# Fitting a minibinder to a bacterial methionine sulfoxide reductase

A phenylalanine sits in the N-terminal loop of our target, bacterial free methionine-R-sulfoxide reductase, beside a helical surface that mixes leucines with polar and charged side chains. Facing it is a 63-residue helical minibinder.

Target sequence: MFTQQQYEGTLQENYDLLCRQLDALLEDEPNVMANLANASALLNQFLDRTNWVGFYVMDGEDELVLGPFQGLPACVRIALGKGVCGTAAQTRQTQLVEDVHAFPGHIACDAASRSEVVVPIIVEDRVFGVLDIDSPELARFTEEDARGLEKFVEVLVKHLG

Starting binder: SNDVNVEALTPRQRKLYRKLLTIEIEEVAAIVERLISEGADRAEIIRKMERRASLIKQLLEAQ

Co-folded model of the target and the binder:
Amino acid sequence: MFTQQQYEGTLQENYDLLCRQLDALLEDEPNVMANLANASALLNQFLDRTNWVGFYVMDGEDELVLGPFQGLPACVRIALGKGVCGTAAQTRQTQLVEDVHAFPGHIACDAASRSEVVVPIIVEDRVFGVLDIDSPELARFTEEDARGLEKFVEVLVKHLG
Amino acid sequence: SNDVNVEALTPRQRKLYRKLLTIEIEEVAAIVERLISEGADRAEIIRKMERRASLIKQLLEAQ
Repeated sequence: MFTQQQYEGTLQENYDLLCRQLDALLEDEPNVMANLANASALLNQFLDRTNWVGFYVMDGEDELVLGPFQGLPACVRIALGKGVCGTAAQTRQTQLVEDVHAFPGHIACDAASRSEVVVPIIVEDRVFGVLDIDSPELARFTEEDARGLEKFVEVLVKHLG
Repeated sequence: SNDVNVEALTPRQRKLYRKLLTIEIEEVAAIVERLISEGADRAEIIRKMERRASLIKQLLEAQ
């Protein structure tokens, strides 16, 4: 694989480049596990001040199971509607959490995490899973990050069908 | 910096590497155009142009 990439534009320009890199990286590989692994690695080298970047994938109708990720070992299973990830999957809406300790029902998979963004992954009107990103800093993620990550997931979904 | 050993790449890996370089070259070119239009600092513009030139050199070496 190639070395660490450089992102020297505005935040929006950097997310646009990231999304184009993702599209190219996934283009000729049909294996979902490989593509999620590479997506997590690409995203992890793009973001700073994060301690976890990865995926949970629906297992049946009521539970998320741990997918490929970058970071410390994590919770293996998260019930739909529970924690930030379970809430994102249930509501089908991005969860942008400035302080995880203030989130009702937060599941603390890593004690170092202080803020979190979770983007649901919807494939053909069904929840495939979630993209989950944690930071040890309060309010690390902004609305611009949420929009950029939603675009990243839109590109990813093109390769999950 | 990017110290990829091009001779070690398979044909598929080399094609992907060239595609990624092309994408980055295009993005840096767009950034330079924006900076010029905004009247940004001359040194910043020159640094971005130098980055683009370095990427083009890497792309040529990957042919």

Every structure and binding effect here comes from computer modelling, and none from measurement. Each round makes substitutions in the baseline, the best binder so far.

## Helix 1, helix 2 and the leading loop

What happens with K19F, where a helix 1 lysine rests against target A24? Predicted affinity falls, and the lysine stays. The phenylalanine reaches the same alanine and nothing more, so it probably gives up a well-solvated charge without finding a pocket.

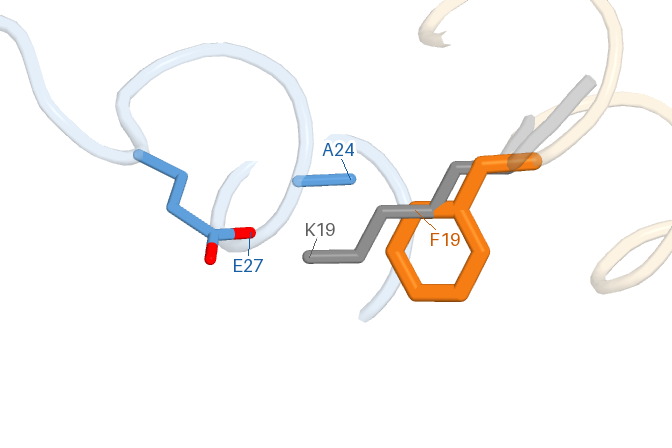
K19F beside target A24 and E27, with the old side chain gray, the new one orange and target residues blue. Here and below, any dashes link polar atoms that lie close in one sampled model; the text counts only contacts that most of the models share.

What about Y17F/R51W, given that Y17 on helix 1 touches target F2 and R51 on helix 2 touches target Q6? The pair is predicted to diminish binding and is dropped. Neither new ring holds a steady contact, although we cannot divide the cost between them.

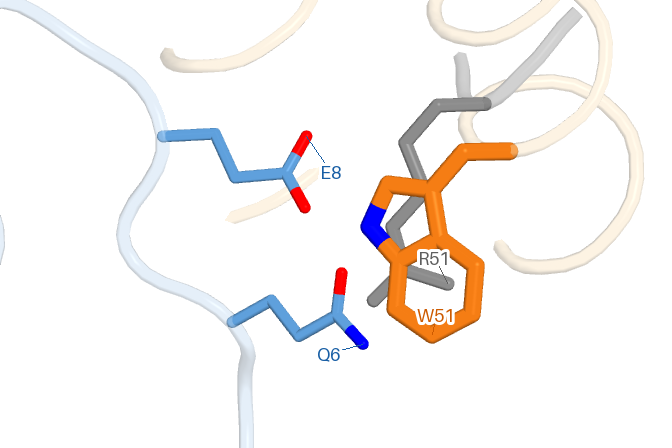
R51W with target Q6 and E8.

How does R51E alone fare, reversing the charge next to target Q6? Predicted affinity is lower, so R51 remains. The glutamate leaves Q6, and contacts shift elsewhere: binder K15 pairs with target D28, while binder L16 and L20 lose target A24 and Q21, respectively. Repulsion from nearby target E8 may unsettle the fit.

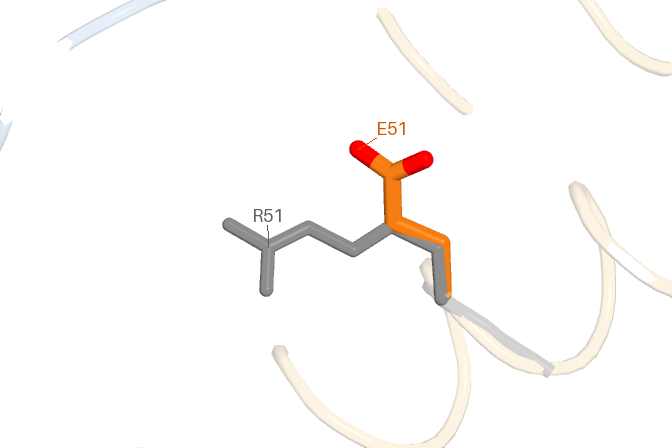
R51E, with the old binder laid onto the new pose.

Does N2Q matter, lengthening a loop residue that has no steady hold on the target? Predicted affinity is about the same, and the baseline stands. The glutamine finds no partner either, which may explain the indifference. Elsewhere, binder E27 comes near the similarly charged target E13.

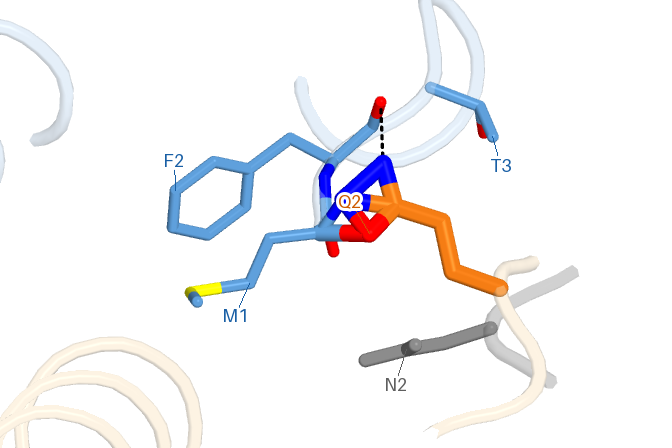
N2Q near target M1, F2 and T3.

Binder loop residue L9 grazes target F2, while R34 on helix 1 lies against target E13 and forms a salt bridge with it. What does L9I/R34F do? Predicted affinity falls sharply, and both are discarded. No reliable bound arrangement emerges. Losing the salt bridge is a plausible cause, though the isoleucine may contribute.

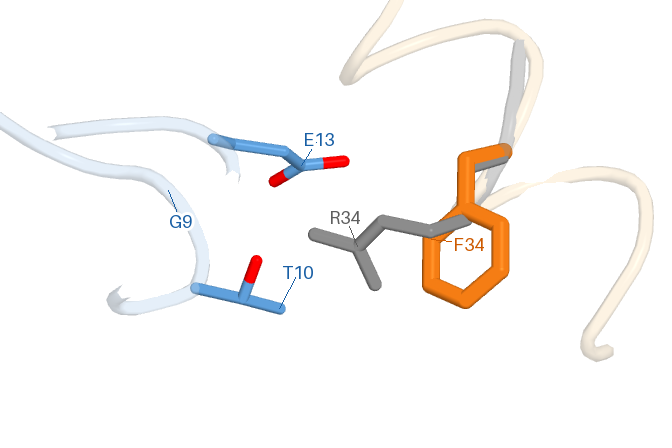
R34F laid onto the earlier design's pose, with target G9, T10 and E13.

## The middle of helix 1 and its flanks

On helix 1, R18 has no lasting target contact and I23 leans on target R20. Where does R18I/I23L take us? Predicted affinity rises, and this becomes the baseline. I18 remains unengaged, but L23 touches target Q21 as well as R20. Binder E27 also meets target E13, while binder R12 loses its hydrogen bond to the backbone of target D28. Leucine branches farther from the backbone than isoleucine and may suit both the helix and this surface, but neither substitution is tested alone.

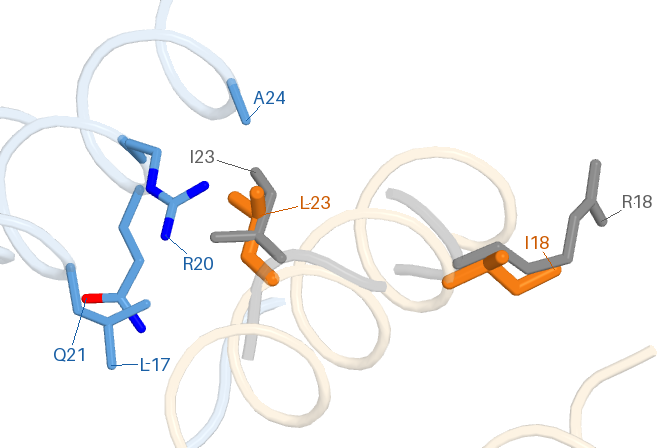
I23L and R18I, with target L17, R20, Q21 and A24.

Binder E26 forms a salt bridge with target R20, so what follows from shortening it with E26D? Predicted affinity hardly moves, and we keep E26. The aspartate loses the bridge, suggesting that this pairing contributes little, as is common where water competes for the charges.

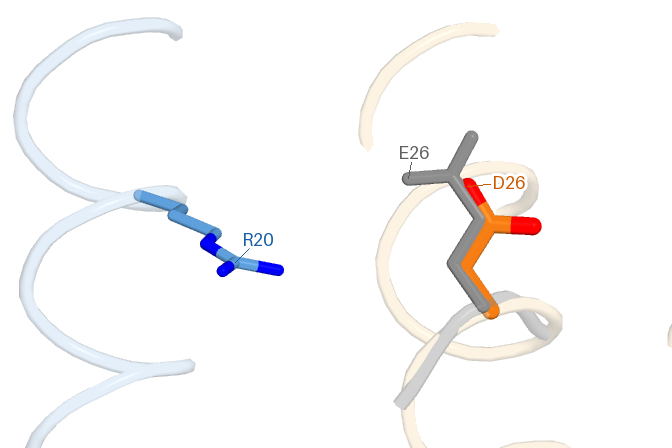
E26D with target R20.

Binder R51 now pairs with target E8 besides touching Q6. How does R51Y compare? Predicted affinity is lower, and the tyrosine is set aside. It preserves the Q6 contact but loses the salt bridge, while binder R12 regains its backbone hydrogen bond. With the tryptophan and glutamate results, this suggests that position 51 benefits from positive charge.

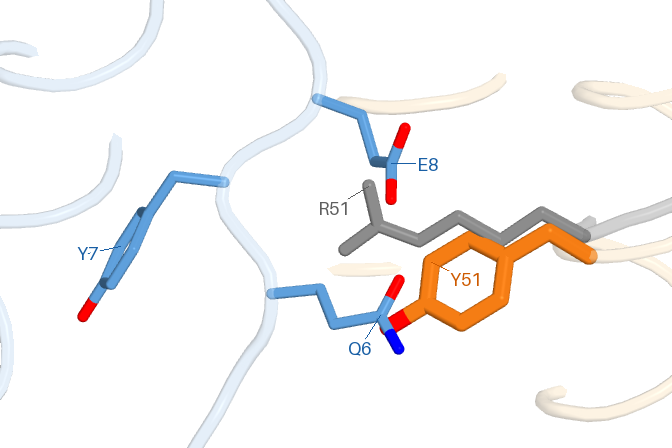
R51Y with target Q6, Y7 and E8.

What of Y17H/A30V, when binder Y17 now only brushes target M1 and A30 has no regular partner? The pair is predicted to boost binding and is carried forward. H17 still just skims M1, whereas V30 reaches from helix 1 to target E13. That added packing could explain the gain, though the histidine may share in it.

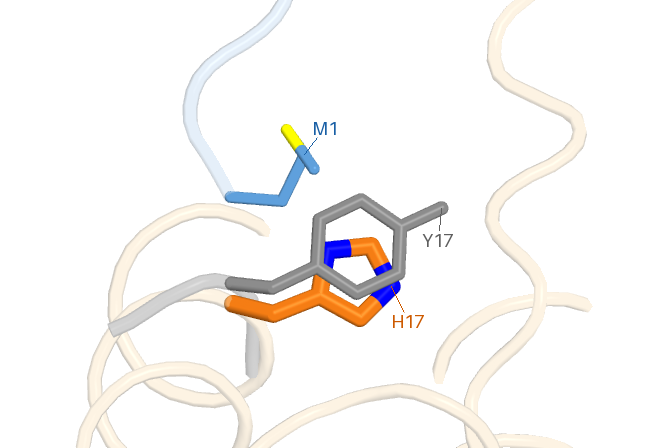
Y17H with target M1.

On helix 1, E27 lies against target E13 and L17, and I31 against target G9. What would you expect from E27R/I31Y? Predicted affinity is far lower, so the baseline holds. R27 keeps L17 but leaves E13 and forms a salt bridge with target E8, which Y31 also touches. Binder R34 no longer nestles against target T10 and E13. The larger side chains may displace a neighbor that matters more than the new bridge.

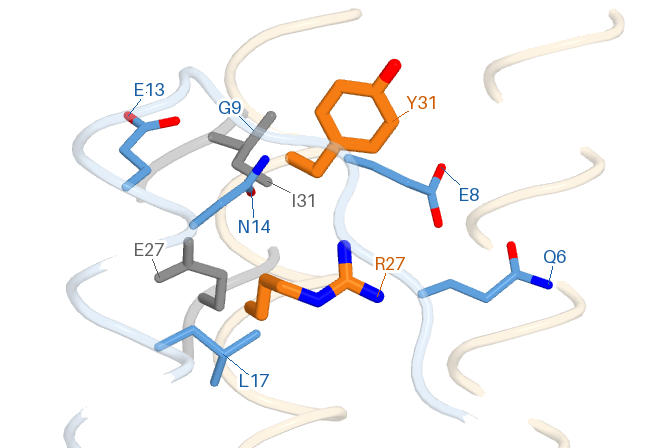
E27R and I31Y among target Q6, E8, G9, E13, N14 and L17.

## Around the target's N terminus and nonpolar patch

Binder L9 is at the edge of contact with target M1. Does the more flexible side chain of L9M make a difference? Predicted affinity is essentially unchanged, and L9 stays. The methionine makes no lasting contact, consistent with a peripheral position.

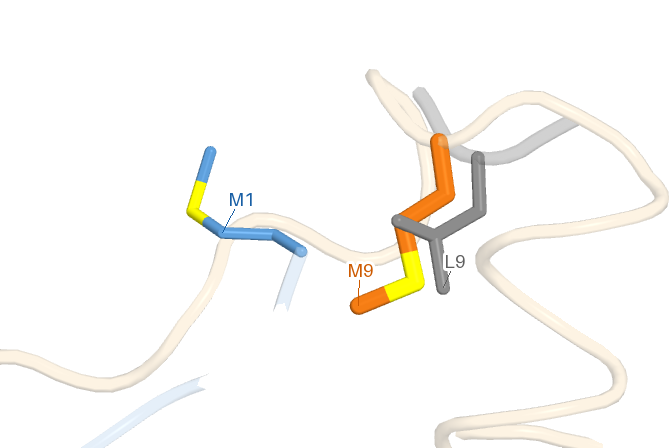
L9M with target M1.

Binder L16 covers target A24 and L25, and binder R34 touches target T10 while bridging to E13. How does L16Y/R34N turn out? It is predicted to diminish binding greatly and is not kept. The binder cannot be placed with confidence, leaving no contacts to interpret. Tyrosine may crowd the patch, and asparagine cannot form the salt bridge. Both variants lacking R34 fare very poorly, but each carries another substitution.

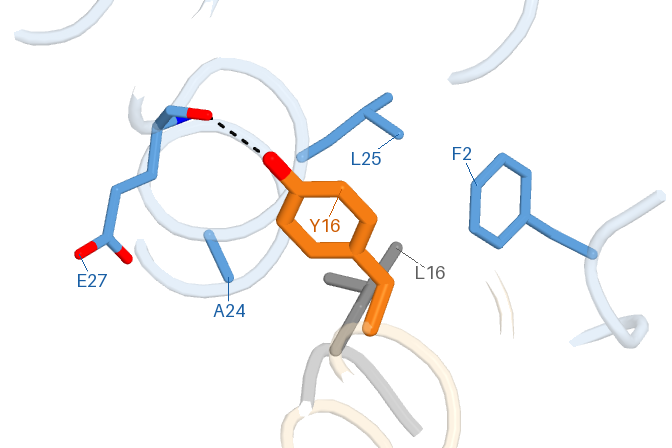
L16Y with target F2, A24, L25 and E27.

And Q13V/L20R on helix 1, where Q13 grazes target M1 and L20 sits against target F2 and Q21? Predicted affinity falls steeply, and the pair is dropped. V13 settles against M1, and the new arginine keeps F2 but loses Q21. Binder L16 slips off target A24, although binder K19 gains it and binder E27 pairs with target R20. Placing a charge in a largely nonpolar spot is the likelier culprit.

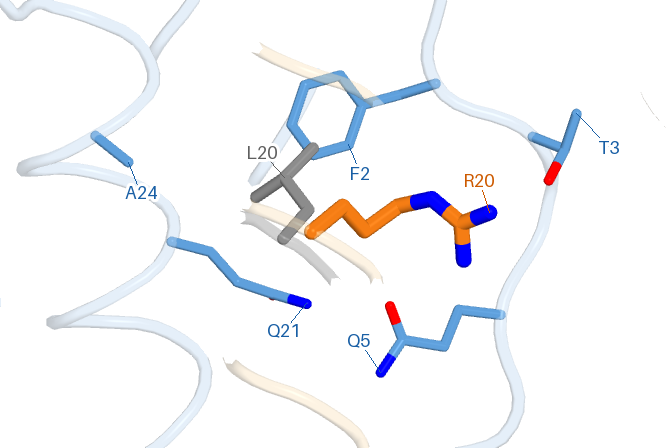
L20R with target F2, T3, Q5, Q21 and A24.

## Polar positions along the two helices

Binder E24 only lightly touches target Q5, Q6 and L17. What comes of trimming it with E24D? Predicted affinity is much lower, and E24 is retained. The variant has no dependable docked structure, and those faint contacts do not explain so large an effect. Aspartate's weaker preference for helices is one possibility.

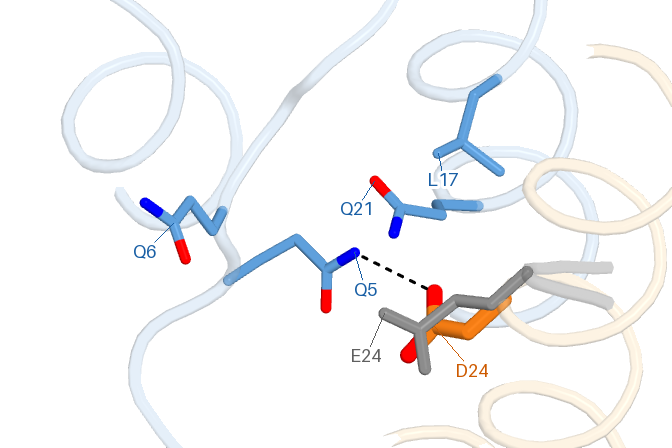
E24D with target Q5, Q6, L17 and Q21.

What if E27H replaces the binder glutamate lying against target E13 and L17? Predicted affinity is higher, giving a new baseline. Histidine keeps those contacts, fits against target N14, and hydrogen bonds to both N14 and the backbone of target Q6. Binder E24 now rests on Q6 too. A compact, mostly neutral ring probably eases repulsion from E13 while placing hydrogen bonds that the longer arginine does not make.

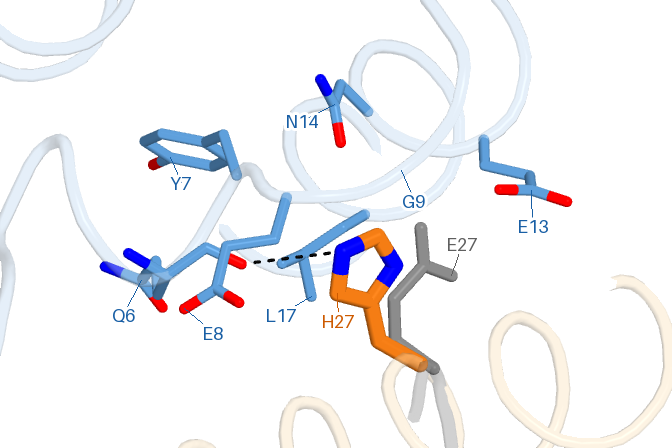
E27H among target Q6, Y7, E8, G9, E13, N14 and L17.

With H27 next door and binder E26 still paired with target R20, how does E26D behave? Predicted affinity stays about level, and the substitution is not adopted. The bridge disappears again, supporting the inference that it is dispensable.

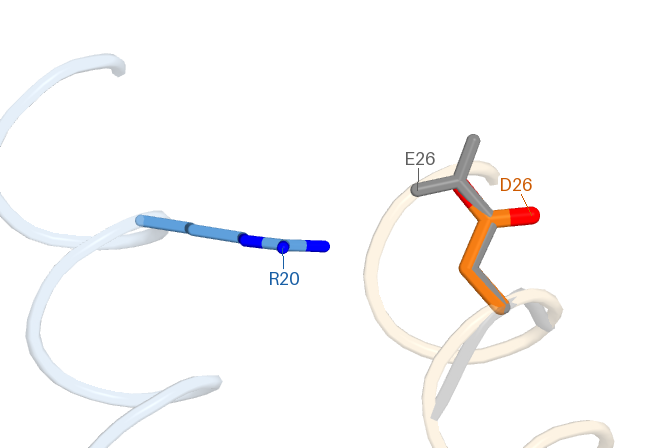
E26D beside target R20.

Does R52K have an effect, at a helix 2 arginine with no persistent target contact? There is no appreciable change in predicted affinity, so R52 stays. Lysine is equally unengaged and preserves the charge, which probably leaves the interface undisturbed.

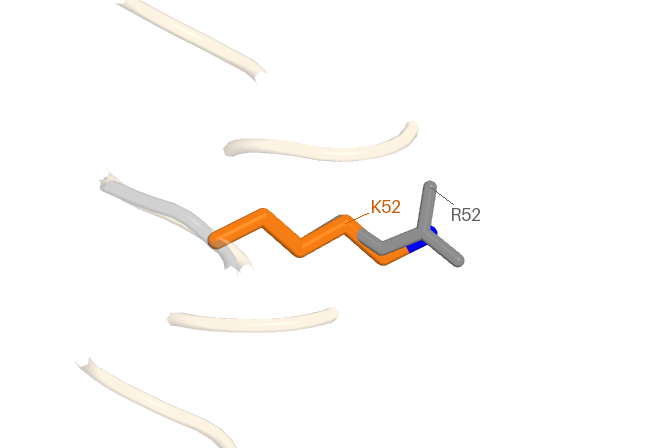
The binder's R52K substitution in close-up.

## The interface as a whole

The best design carries Y17H/R18I/I23L/E27H/A30V. Its predicted affinity is far higher than that of the start, and its interface is modelled with confidence.

Final sequence: SNDVNVEALTPRQRKLHIKLLTLEIEHVAVIVERLISEGADRAEIIRKMERRASLIKQLLEAQ

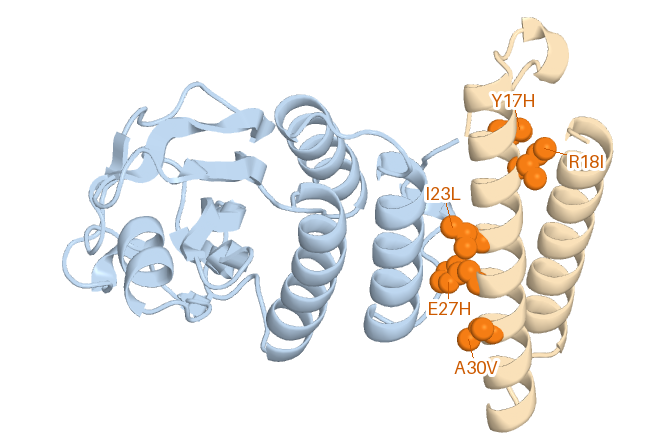
The final complex, with the target pale blue, the binder pale orange and side chains that differ from the start as orange spheres.

So what does this target want? The predictions favor a binder helix with moderately sized nonpolar side chains: L16 on target A24 and L25, L20 on target M1, F2 and Q21, and L23 on target R20 and Q21. Farther along, they favor glutamate at 24 and a hydrogen-bonding histidine at 27, the only gain traced to a single substitution. Binder V30 adds packing on target E13, though it, like L23, is tested only in a pair.

Long, positive side chains suit the acidic part of the site, with binder R34 meeting target E13 and binder K48 and R51 meeting target E8. The evidence is most direct for R51, while K48 is untested. Binder positions 2, 9, 26 and 52 tolerate the conservative substitutions tried singly. The predictions argue against phenylalanine at 19, aspartate at 24 and losing the positive charge at 51. Less certainly, because these come in pairs, they discourage removing R34, putting a charge at 20, and placing tyrosine at 16 or 31 or arginine at 27.